The starting design is an antibody Fv directed at a RelE/ParE family toxin from a Xanthomonas type II toxin-antitoxin system, and its heavy chain makes most of the contact.

Target sequence: MALNYEQDALNDLKEIIRYGAENGLPSPQAYVAQLMASITVIAANPLIGRVGRVAGTRELVIAKTPYIAVYQVSGPNNANQDVRRVLHGSQKWP

Starting design: VH: QLQLQESGPGLVKPSETLTLTCTVSGGSDPNSIYFWVWIRQPPGKGLEWIGHIDQLGRPFYNPSLKSRVTVSVDTSKNQFSLKLNSVAATDTALYYCARRDIPNKKRVRVIWGQGTLVTVSS VL: QSALTQPASVSGSPGQSITISCTGTSSDVEDLDYVSWYQQHPGKAPELMIYKVSKRPSGVSDRFSGSKSGNTASLTISGLQAEDEADYYCSSHANSDSVVFGGGTKLTVL

Predicted complex (target, then binder):
């Protein structure tokens, strides 16, 4: 049972760091670490996110932030969770 | 429009604790990264950063004040607070709260309160 | 804690350009890539004029520009106007997550 990040989601997190640094966010790496910590709720409750815009996905609004984690669950008892994207809520997507 | 208003005592005795509250009103932008800032300015002197706290509740403090200062946020009450222990005359200043917004694909802005004067006097 | 040094005052005449400097003076100010500039009129809250060295917030005139060279950041005000008379502060991140302000510069418009 594992929460995994796809490469696109890791790239999204790196962009959040870059954008935060460019615009004066204190400790943007630690901010993203806290986003990832908040996303771990998916491992405890895999169906917590709403049914996503893309078939087979779910979307978690990350509390107190403008970000959404797009993820999939798979395997017996939803034991595997794959975060596919971490997107700003105003972003056009897919 | 987001508005900030400082509130708290205008006069505090030496060795006591200063507590200030910044109350946030008006519309919010759910599409921003943001953090809350306390800054002070002693009469006739320059600006001094006290500390800030991000929207995730992570506080950051001026090292010279760190042993005496706490900032906190209560999002359910739209409040951002400053606590400064063991005040002395050198803590007399105009205190500002502010919010720095980092919106998606827009320019940064800072929204200020009006400032509140705190005098430390026996 | 003024790891940032500014001149105490500068002056200029209407229509001129002036420059205010902000020099990092310690290893604690490792990177001037995040310098901000604030304008403060008497009795008013400071206003952000420049962030990230050279970016202007919405509503700030393009008469205000920022730059850096080495360990010195600069605010340049062109086409000086009477309303530009104010105190100006630079700020930067220090080591870790600290913020420092320069001591401030009084701009007088003659």
């Amino acid at each position: 049972m594992a929460l995994n990040y796809e490469q696109d989601a890791l790239n999204d997190l790196k962009e959040i760091i870059r954008y935060g640094a460019e615009n004066g966010l204190p400790s943007p790496q630690a901010y993203v670490a806290q986003l990832m910590a908040s996303i771990t709720v998916i491992a405890a409750n895999p169906l917590i996110g709403r049914v996503g815009r893309v078939a087979g996905t779910r979307e978690l609004v990350i509390a107190k932030t403008p970000y959404i984690a797009v993820y999939q669950v798979s395997g017996p008892n939803n034991a595997n969770q794959d975060v596919r994207r971490v997107l700003h809520g105003s972003q056009k997507w897919p | 429009q987001l508005q900030l208003q400082e509130s708290g005592p205008g006069l505090v005795k030496p060795s006591e604790t200063l507590t200030l509250t910044c109350t946030v009103s008006g519309g919010s932008d759910p599409n921003s990264i943001y953090f809350w800032v306390w800054i002070r300015q002693p009469p006739g002197k320059g600006l001094e950063w006290i500390g800030h706290i991000d929207q995730l509740g992570r506080p950051f403090y001026n090292p010279s004040l760190k042993s005496r200062v706490t900032v906190s946020v209560d999002t359910s009450k739209n409040q951002f607070s400053l606590k400064l222990n063991s005040v002395a005359a050198t803590d007399t200043a105009l205190y500002y709260c502010a919010r720095r917004d980092i919106p998606n694909k827009k320019r940064v802005r800072v929204i200020w309160g009006q400032g509140t004067l705190v005098t430390v006097s026996s | 804690q003024s790891a940032l040094t500014q001149p105490a005052s500068v002056s200029g005449s209407p229509g001129q350009s002036i420059t205010i400097s902000c020099t990092g003076t310690s290893s604690d100010v490792e990177d001037l890539d995040y310098v901000s500039w604030y304008q403060q009129h008497p009795g008013k809250a400071p206003e952000l004029m420049i962030y990230k060295v050279s970016k202007r917030p919405s509503g700030v005139s393009d008469r205000f520009s920022g730059s850096k060279s080495g360990n010195t950041a600069s605010l340049t005000i062109s086409g000086l106007q009477a309303e530009d008379e104010a105190d100006y502060y630079c700020s930067s991140h220090a080591n870790s997550d600290s913020v420092v302000f320069g001591g401030g510069t009084k701009l007088t418009v003659l």

Binder residues carry the prefix H: (heavy) or L: (light), while target residues have none. Numbering runs sequentially along each chain. Every structure and outcome here is a computed prediction, not a measurement.

H:Phe35, H:His52 and H:Phe60 gather around the target's Pro26, whose backbone accepts a hydrogen bond from H:Arg58. H:Ile102 lies against Tyr19, Asn23 and Leu25, while H:Asn31 and H:Asn104 reach His88 and Ser90. The light chain meets Ala21, Glu22 and Ser27. Each design below is made from, and compared with, the best so far, called the parent.

## Design 1: H:Asn104

Problem: What does arginine in place of H:Asn104, in CDR-H3, do?

Solution: Predicted binding is about the same, so the parent stays. Arginine keeps the His88 contact and trades a hydrogen bond to Ser90 for packing against Gln91, apparently an even exchange.

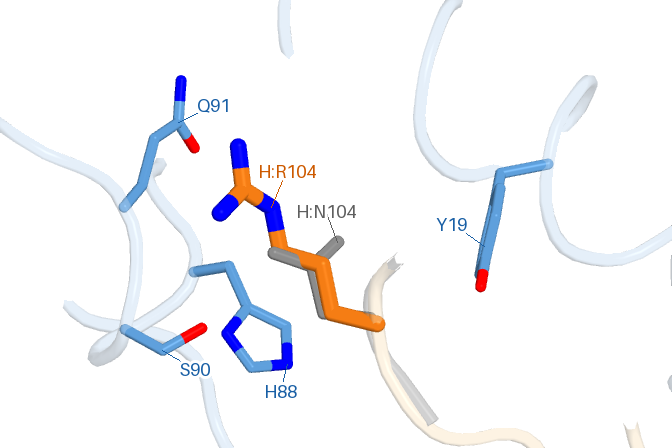
Arginine (orange) in place of H:Asn104 (gray), with target residues His88, Ser90 and Gln91 (blue). In every panel, a dashed line is a polar contact in that particular model; the description keeps to bonds found in a majority of the models.

## Design 2: H:Ile102

Problem: How does methionine in place of H:Ile102, also in CDR-H3, fare?

Solution: The modelled interaction gets weaker. Isoleucine rests on Tyr19, Asn23 and Leu25, whereas the mutant cannot be placed reliably. A rigid, branched side chain may suit this patch better than a flexible one.

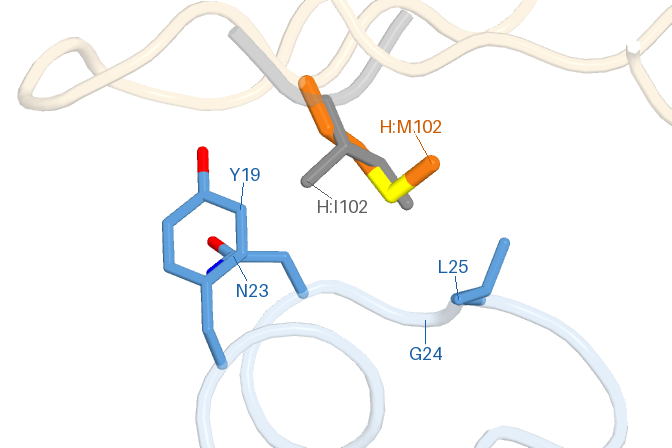
Methionine in place of H:Ile102, with target Tyr19, Asn23 and Leu25.

## Design 3: H:Phe35

Problem: What follows from leucine in place of H:Phe35, in CDR-H1?

Solution: It is predicted to boost binding, and this design becomes the parent. Leucine still touches Pro26. H:Arg100 gains a hydrogen bond to the Asn23 backbone and L:Asp97 settles against Pro26 and Ser27, although H:Ile33 and H:Gln55 let go of Tyr31. The smaller side chain may let the target loop sit closer.

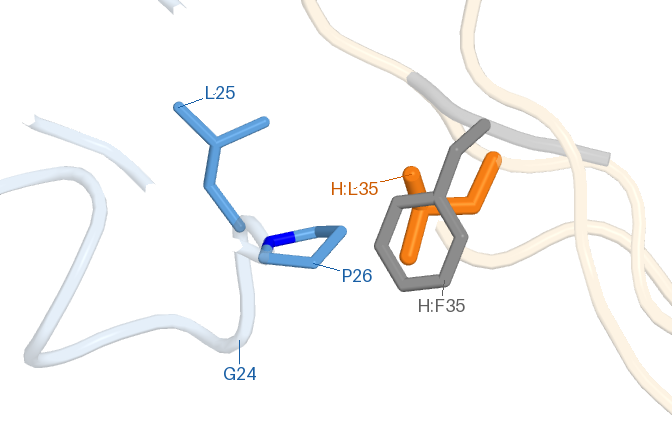
Leucine in place of H:Phe35, with target Gly24, Leu25 and Pro26.

## Design 4: H:Leu35

Problem: What about tyrosine in place of the new H:Leu35?

Solution: This design is inferior by the score. Tyrosine meets Pro26 and hydrogen-bonds to the Gly24 backbone, and the Tyr31 contacts return, but the gains at H:Arg100 and L:Asp97 vanish. Both aromatic residues give this pattern, suggesting that a ring is too bulky here.

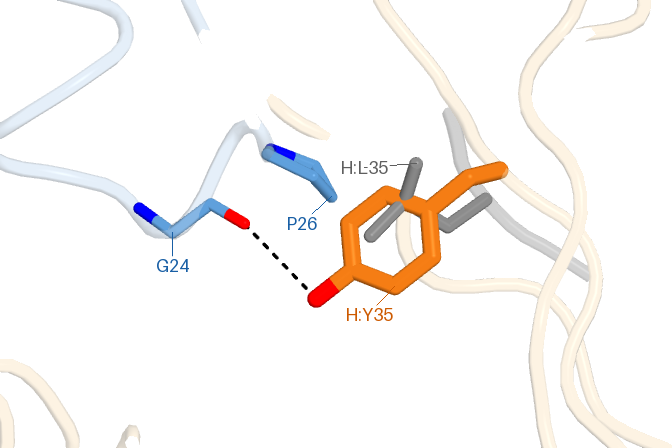
Tyrosine in place of H:Leu35, with target Gly24 and Pro26.

## Design 5: H:Gln55

Problem: What happens with leucine in place of H:Gln55, in CDR-H2?

Solution: The mutation is expected to reduce affinity. Glutamine's amide forms a hydrogen bond with the Lys64 backbone. Leucine's side chain cannot, and it only grazes Lys64, so it seems to offer little in return.

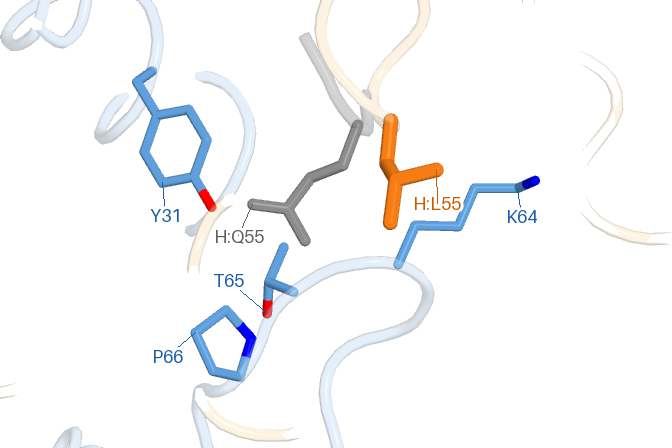
Leucine in place of H:Gln55, with target Tyr31 and Lys64.

## Design 6: H:Arg58

Problem: How does isoleucine in place of H:Arg58, in CDR-H2, compare?

Solution: It is predicted to diminish binding. Arginine lies along Tyr31 and donates hydrogen bonds to the backbone of Pro26 and Ser27; isoleucine reaches only Ala30. H:Ile33 and H:Gln55 regain Tyr31, but that apparently cannot replace the hold on the loop.

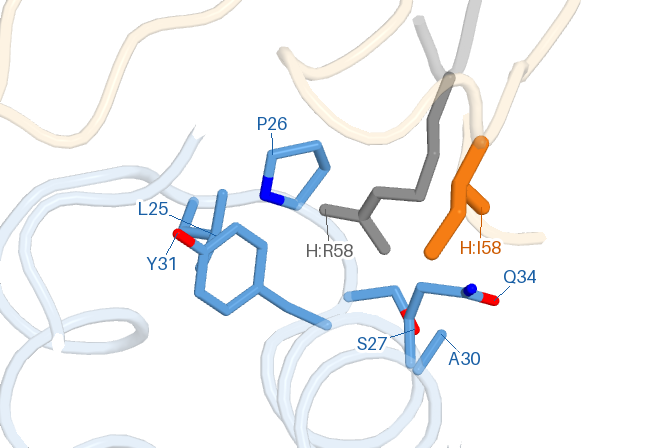
Isoleucine in place of H:Arg58, with target Pro26, Ser27, Ala30 and Tyr31.

## Design 7: H:Arg58

Problem: What does reversing the charge, with glutamate in place of H:Arg58, do?

Solution: The modelled interaction gets much weaker, and no dependable pose emerges. A carboxylate cannot donate arginine's hydrogen bonds and probably repels the backbone oxygens of Pro26 and Ser27.

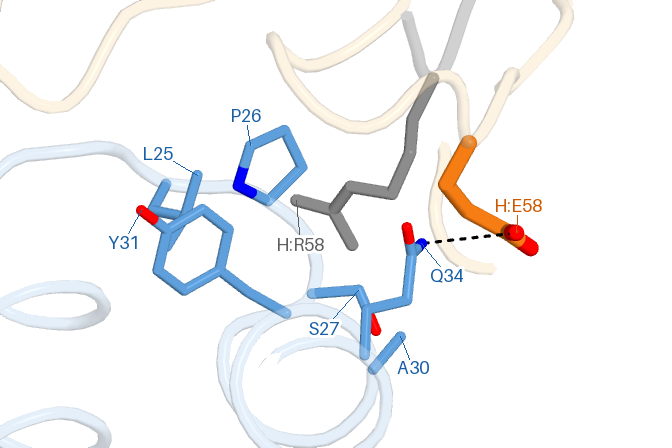
Glutamate in place of H:Arg58, with target Pro26, Ser27 and Tyr31.

## Design 8: H:Arg58 and H:Phe60

Problem: What comes of lysine in place of H:Arg58 together with glutamate in place of its CDR-H2 neighbor H:Phe60?

Solution: The pair is expected to reduce affinity. Lysine keeps the charge but loses the backbone hydrogen bonds, touching Ala30 instead. Glutamate merely brushes Ser27, where phenylalanine covers both Pro26 and Ser27. Either mutation, or both, could be responsible.

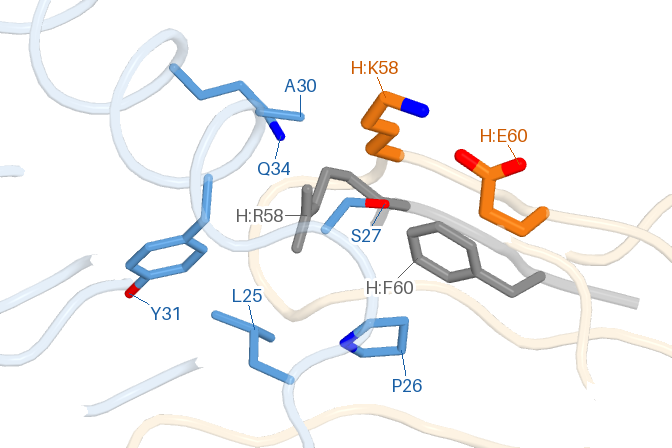
Lysine in place of H:Arg58 and glutamate in place of H:Phe60, with target Pro26, Ser27 and Ala30.

## Design 9: H:Ile33 and L:Tyr34

Problem: How does a design fare with arginine in place of H:Ile33 (CDR-H1) and tryptophan in place of L:Tyr34 (CDR-L1)?

Solution: By the score, it is far inferior. In the parent, isoleucine sits against Pro66 and Tyr67, and tyrosine against Ala21 and Glu22. The mutant's placement is uncertain. A charge at the hydrophobic Pro66 patch could be costly, but neither mutation is tested alone.

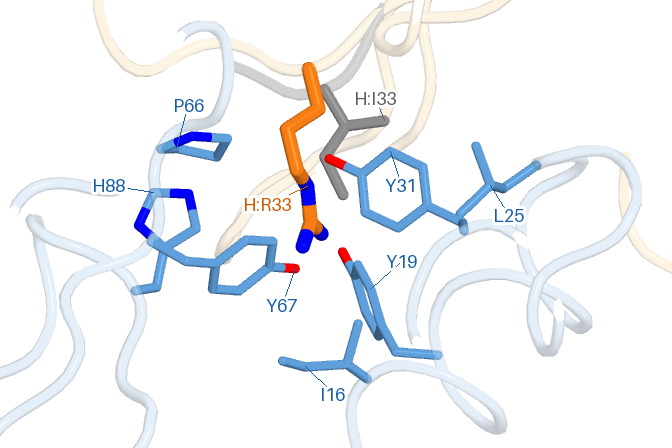
Arginine in place of H:Ile33, overlaid on the parent's pose, with target Tyr31, Pro66 and Tyr67.

## Design 10: H:Gln55

Problem: What is the effect of isoleucine in place of H:Gln55?

Solution: It is predicted to diminish binding sharply, and no reliable complex results. Like leucine, isoleucine lacks the amide that bonds to the Lys64 backbone. The contacts do not explain why its penalty is larger.

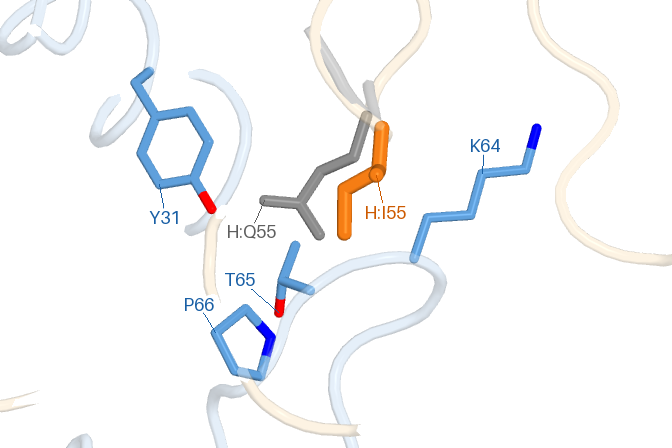
Isoleucine in place of H:Gln55, with target Tyr31 and Lys64.

## Design 11: H:Phe60

Problem: What changes with serine in place of H:Phe60?

Solution: The modelled interaction weakens. Serine makes no lasting contact, and H:Arg58 loses its hydrogen bonds to Pro26 and Ser27. The phenyl ring may both cover this loop and hold it within the arginine's reach.

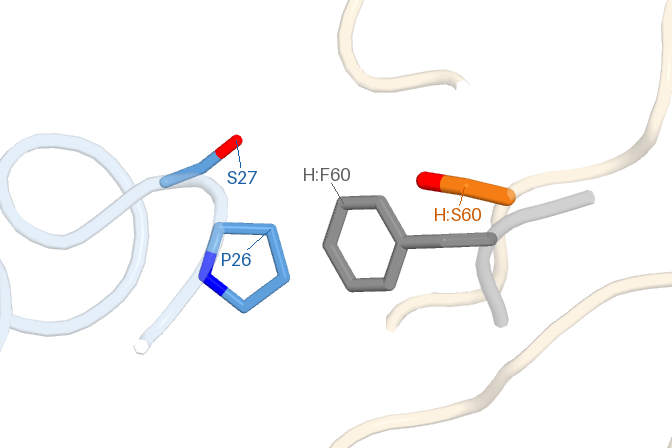
Serine in place of H:Phe60, with target Pro26 and Ser27.

## Design 12: H:Phe60

Problem: And what of isoleucine in place of H:Phe60?

Solution: A large reduction in affinity is expected, and the binder finds no trustworthy pose. Hydrophobicity alone seems not to replace a flat ring against Pro26 and Ser27. Why isoleucine costs more than serine is unclear.

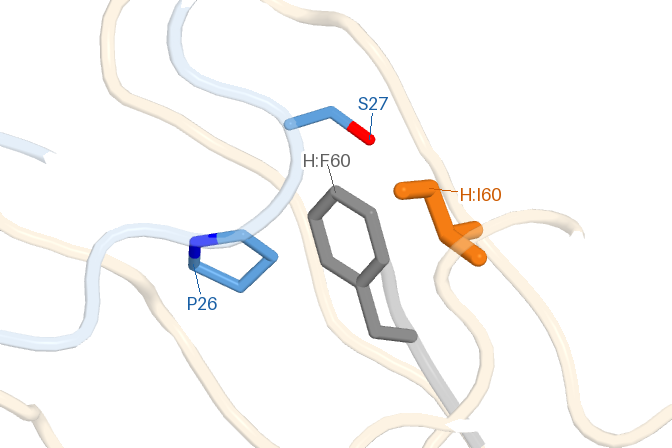
Isoleucine in place of H:Phe60, with target Pro26 and Ser27.

## Design 13: H:Asn31 and L:Tyr34

Problem: What results from tryptophan in place of H:Asn31 (CDR-H1) with arginine in place of L:Tyr34?

Solution: The modelled interaction gets much stronger, and both mutations pass into the parent. Tryptophan keeps its own backbone's hydrogen bond to His88 and spreads over Pro66, His88, Gly89 and Ser90. Arginine scarcely reaches Ala21, giving up tyrosine's packing there and on Glu22, and H:Gln55 loses its bond to Lys64. The broad indole contact is a plausible cause, but the two effects cannot be separated.

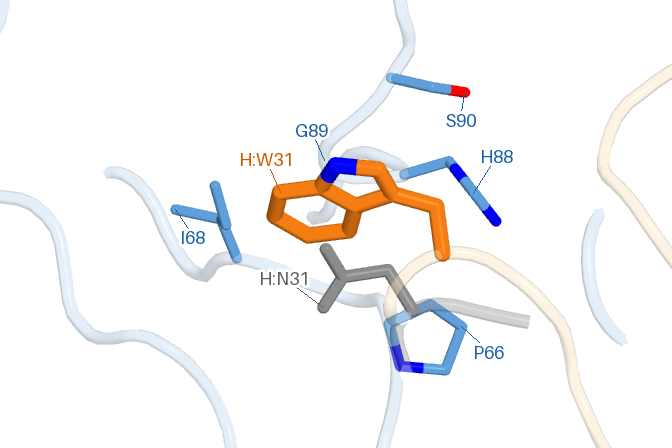
Tryptophan in place of H:Asn31, with target Pro66, His88, Gly89 and Ser90.

## Design 14: H:Pro103

Problem: How does tyrosine in place of H:Pro103, in CDR-H3, perform?

Solution: It is expected to enhance affinity and is carried forward. Proline offers a backbone hydrogen bond to Tyr19; tyrosine instead lies against Tyr19 and His88 and bonds to Ser90, taking over from H:Asn104. L:Arg34 also gains a hydrogen bond to the Ala21 backbone and contact with Glu22. A ring with a polar tip seems to suit this aromatic and polar surface.

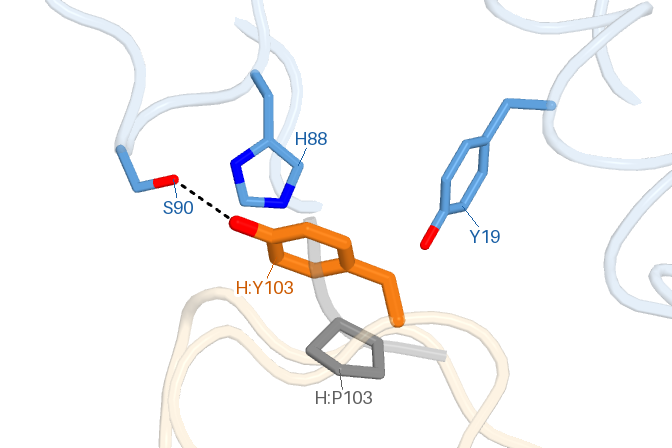
Tyrosine in place of H:Pro103, with target Tyr19, His88 and Ser90.

## Design 15: H:Ile102

Problem: What does methionine in place of H:Ile102 do in this parent?

Solution: The design is far inferior by the score. Methionine touches Asn23, Gly24 and Leu25 just as isoleucine does, but H:Tyr103 loses its packing and its Ser90 bond, gaining only a backbone bond to Tyr19. Isoleucine may brace the loop, which would also fit Design 2.

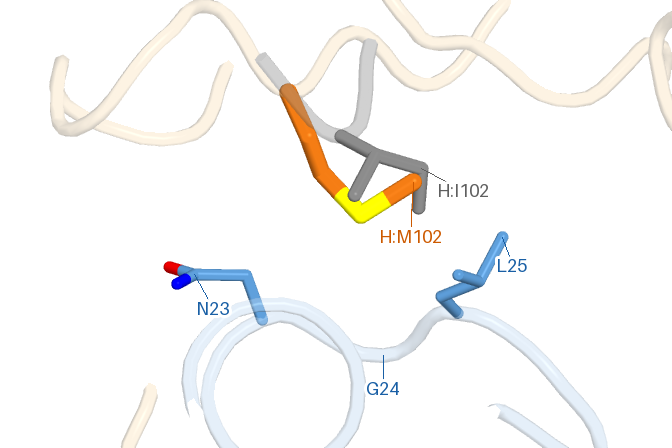
Methionine in place of H:Ile102, with target Asn23, Gly24 and Leu25.

## Design 16: H:Arg58

Problem: What follows from serine in place of H:Arg58?

Solution: This is predicted to diminish binding greatly, leaving the pose in doubt. Serine can donate a hydrogen bond but is probably too short to reach the Pro26 and Ser27 backbone or cover Tyr31.

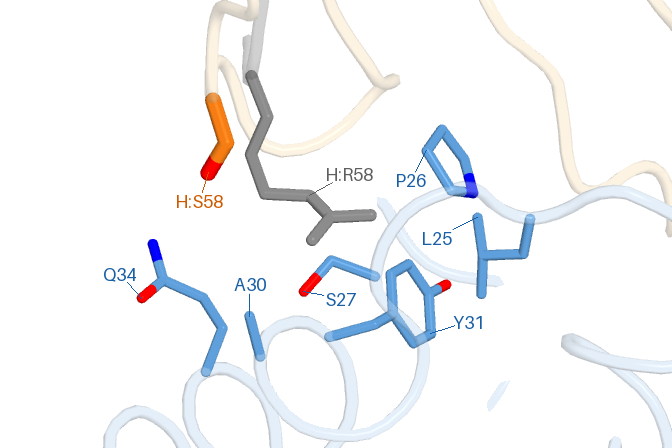
Serine in place of H:Arg58, with target Pro26, Ser27 and Tyr31.

## Design 17: H:Trp31 and L:Asp97

Problem: What happens with lysine in place of H:Trp31 and histidine in place of L:Asp97 (CDR-L3)?

Solution: The modelled interaction gets weaker. Lysine retains the contacts from His88 to Ser90 but misses Pro66. Histidine stays on Pro26 yet loses aspartate's hydrogen bonds to Ser27, although L:Ser96 gains a backbone bond there. Either loss could matter.

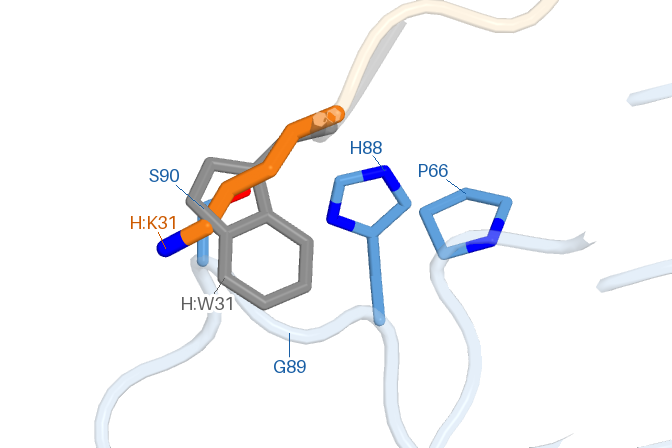
Lysine in place of H:Trp31, with target Pro66, His88, Gly89 and Ser90.

## The best design and what the target favors

Design 14 is the best overall, far superior to the start by the score and with a confidently predicted interface. Its new residues are H:Trp31, H:Leu35, H:Tyr103 and L:Arg34.

Final design: VH: QLQLQESGPGLVKPSETLTLTCTVSGGSDPWSIYLWVWIRQPPGKGLEWIGHIDQLGRPFYNPSLKSRVTVSVDTSKNQFSLKLNSVAATDTALYYCARRDIYNKKRVRVIWGQGTLVTVSS VL: QSALTQPASVSGSPGQSITISCTGTSSDVEDLDRVSWYQQHPGKAPELMIYKVSKRPSGVSDRFSGSKSGNTASLTISGLQAEDEADYYCSSHANSDSVVFGGGTKLTVL

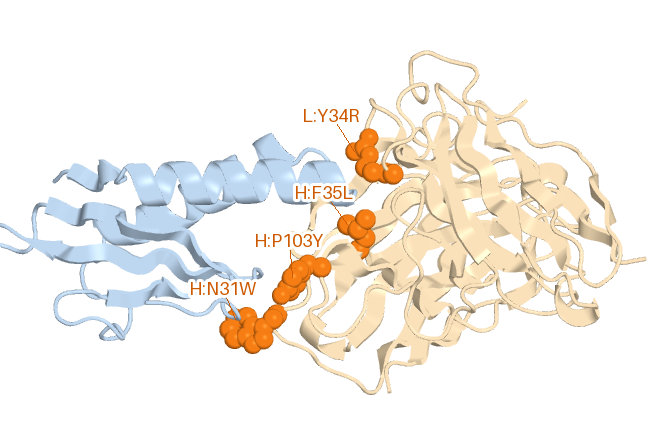
The whole final complex, with the target pale blue, the binder pale orange and side chains that differ from the start as orange spheres.

The predictions favor a close fit around the target loop from Gly24 to Ser27. That means aliphatic H:Leu35, aromatic H:Phe60, branched H:Ile102 and the long hydrogen-bond donor H:Arg58, with L:Asp97 bonding to Ser27. Around His88 they favor large rings: H:Tyr103 helps as a single mutation, while H:Trp31 is supported only in combination with L:Arg34. Nearby, H:Ile33 supplies hydrophobic contact with Pro66 and Tyr67.

They disfavor aromatic rings in place of H:Leu35, methionine in place of H:Ile102, and every tested replacement of H:Arg58 or H:Phe60. Aliphatic residues in place of H:Gln55 also fare poorly, though its hydrogen bond is absent from the final design. Throughout, designs that regain contact with Tyr31 while loosening the hold on Pro26 and Ser27 are predicted to bind less well.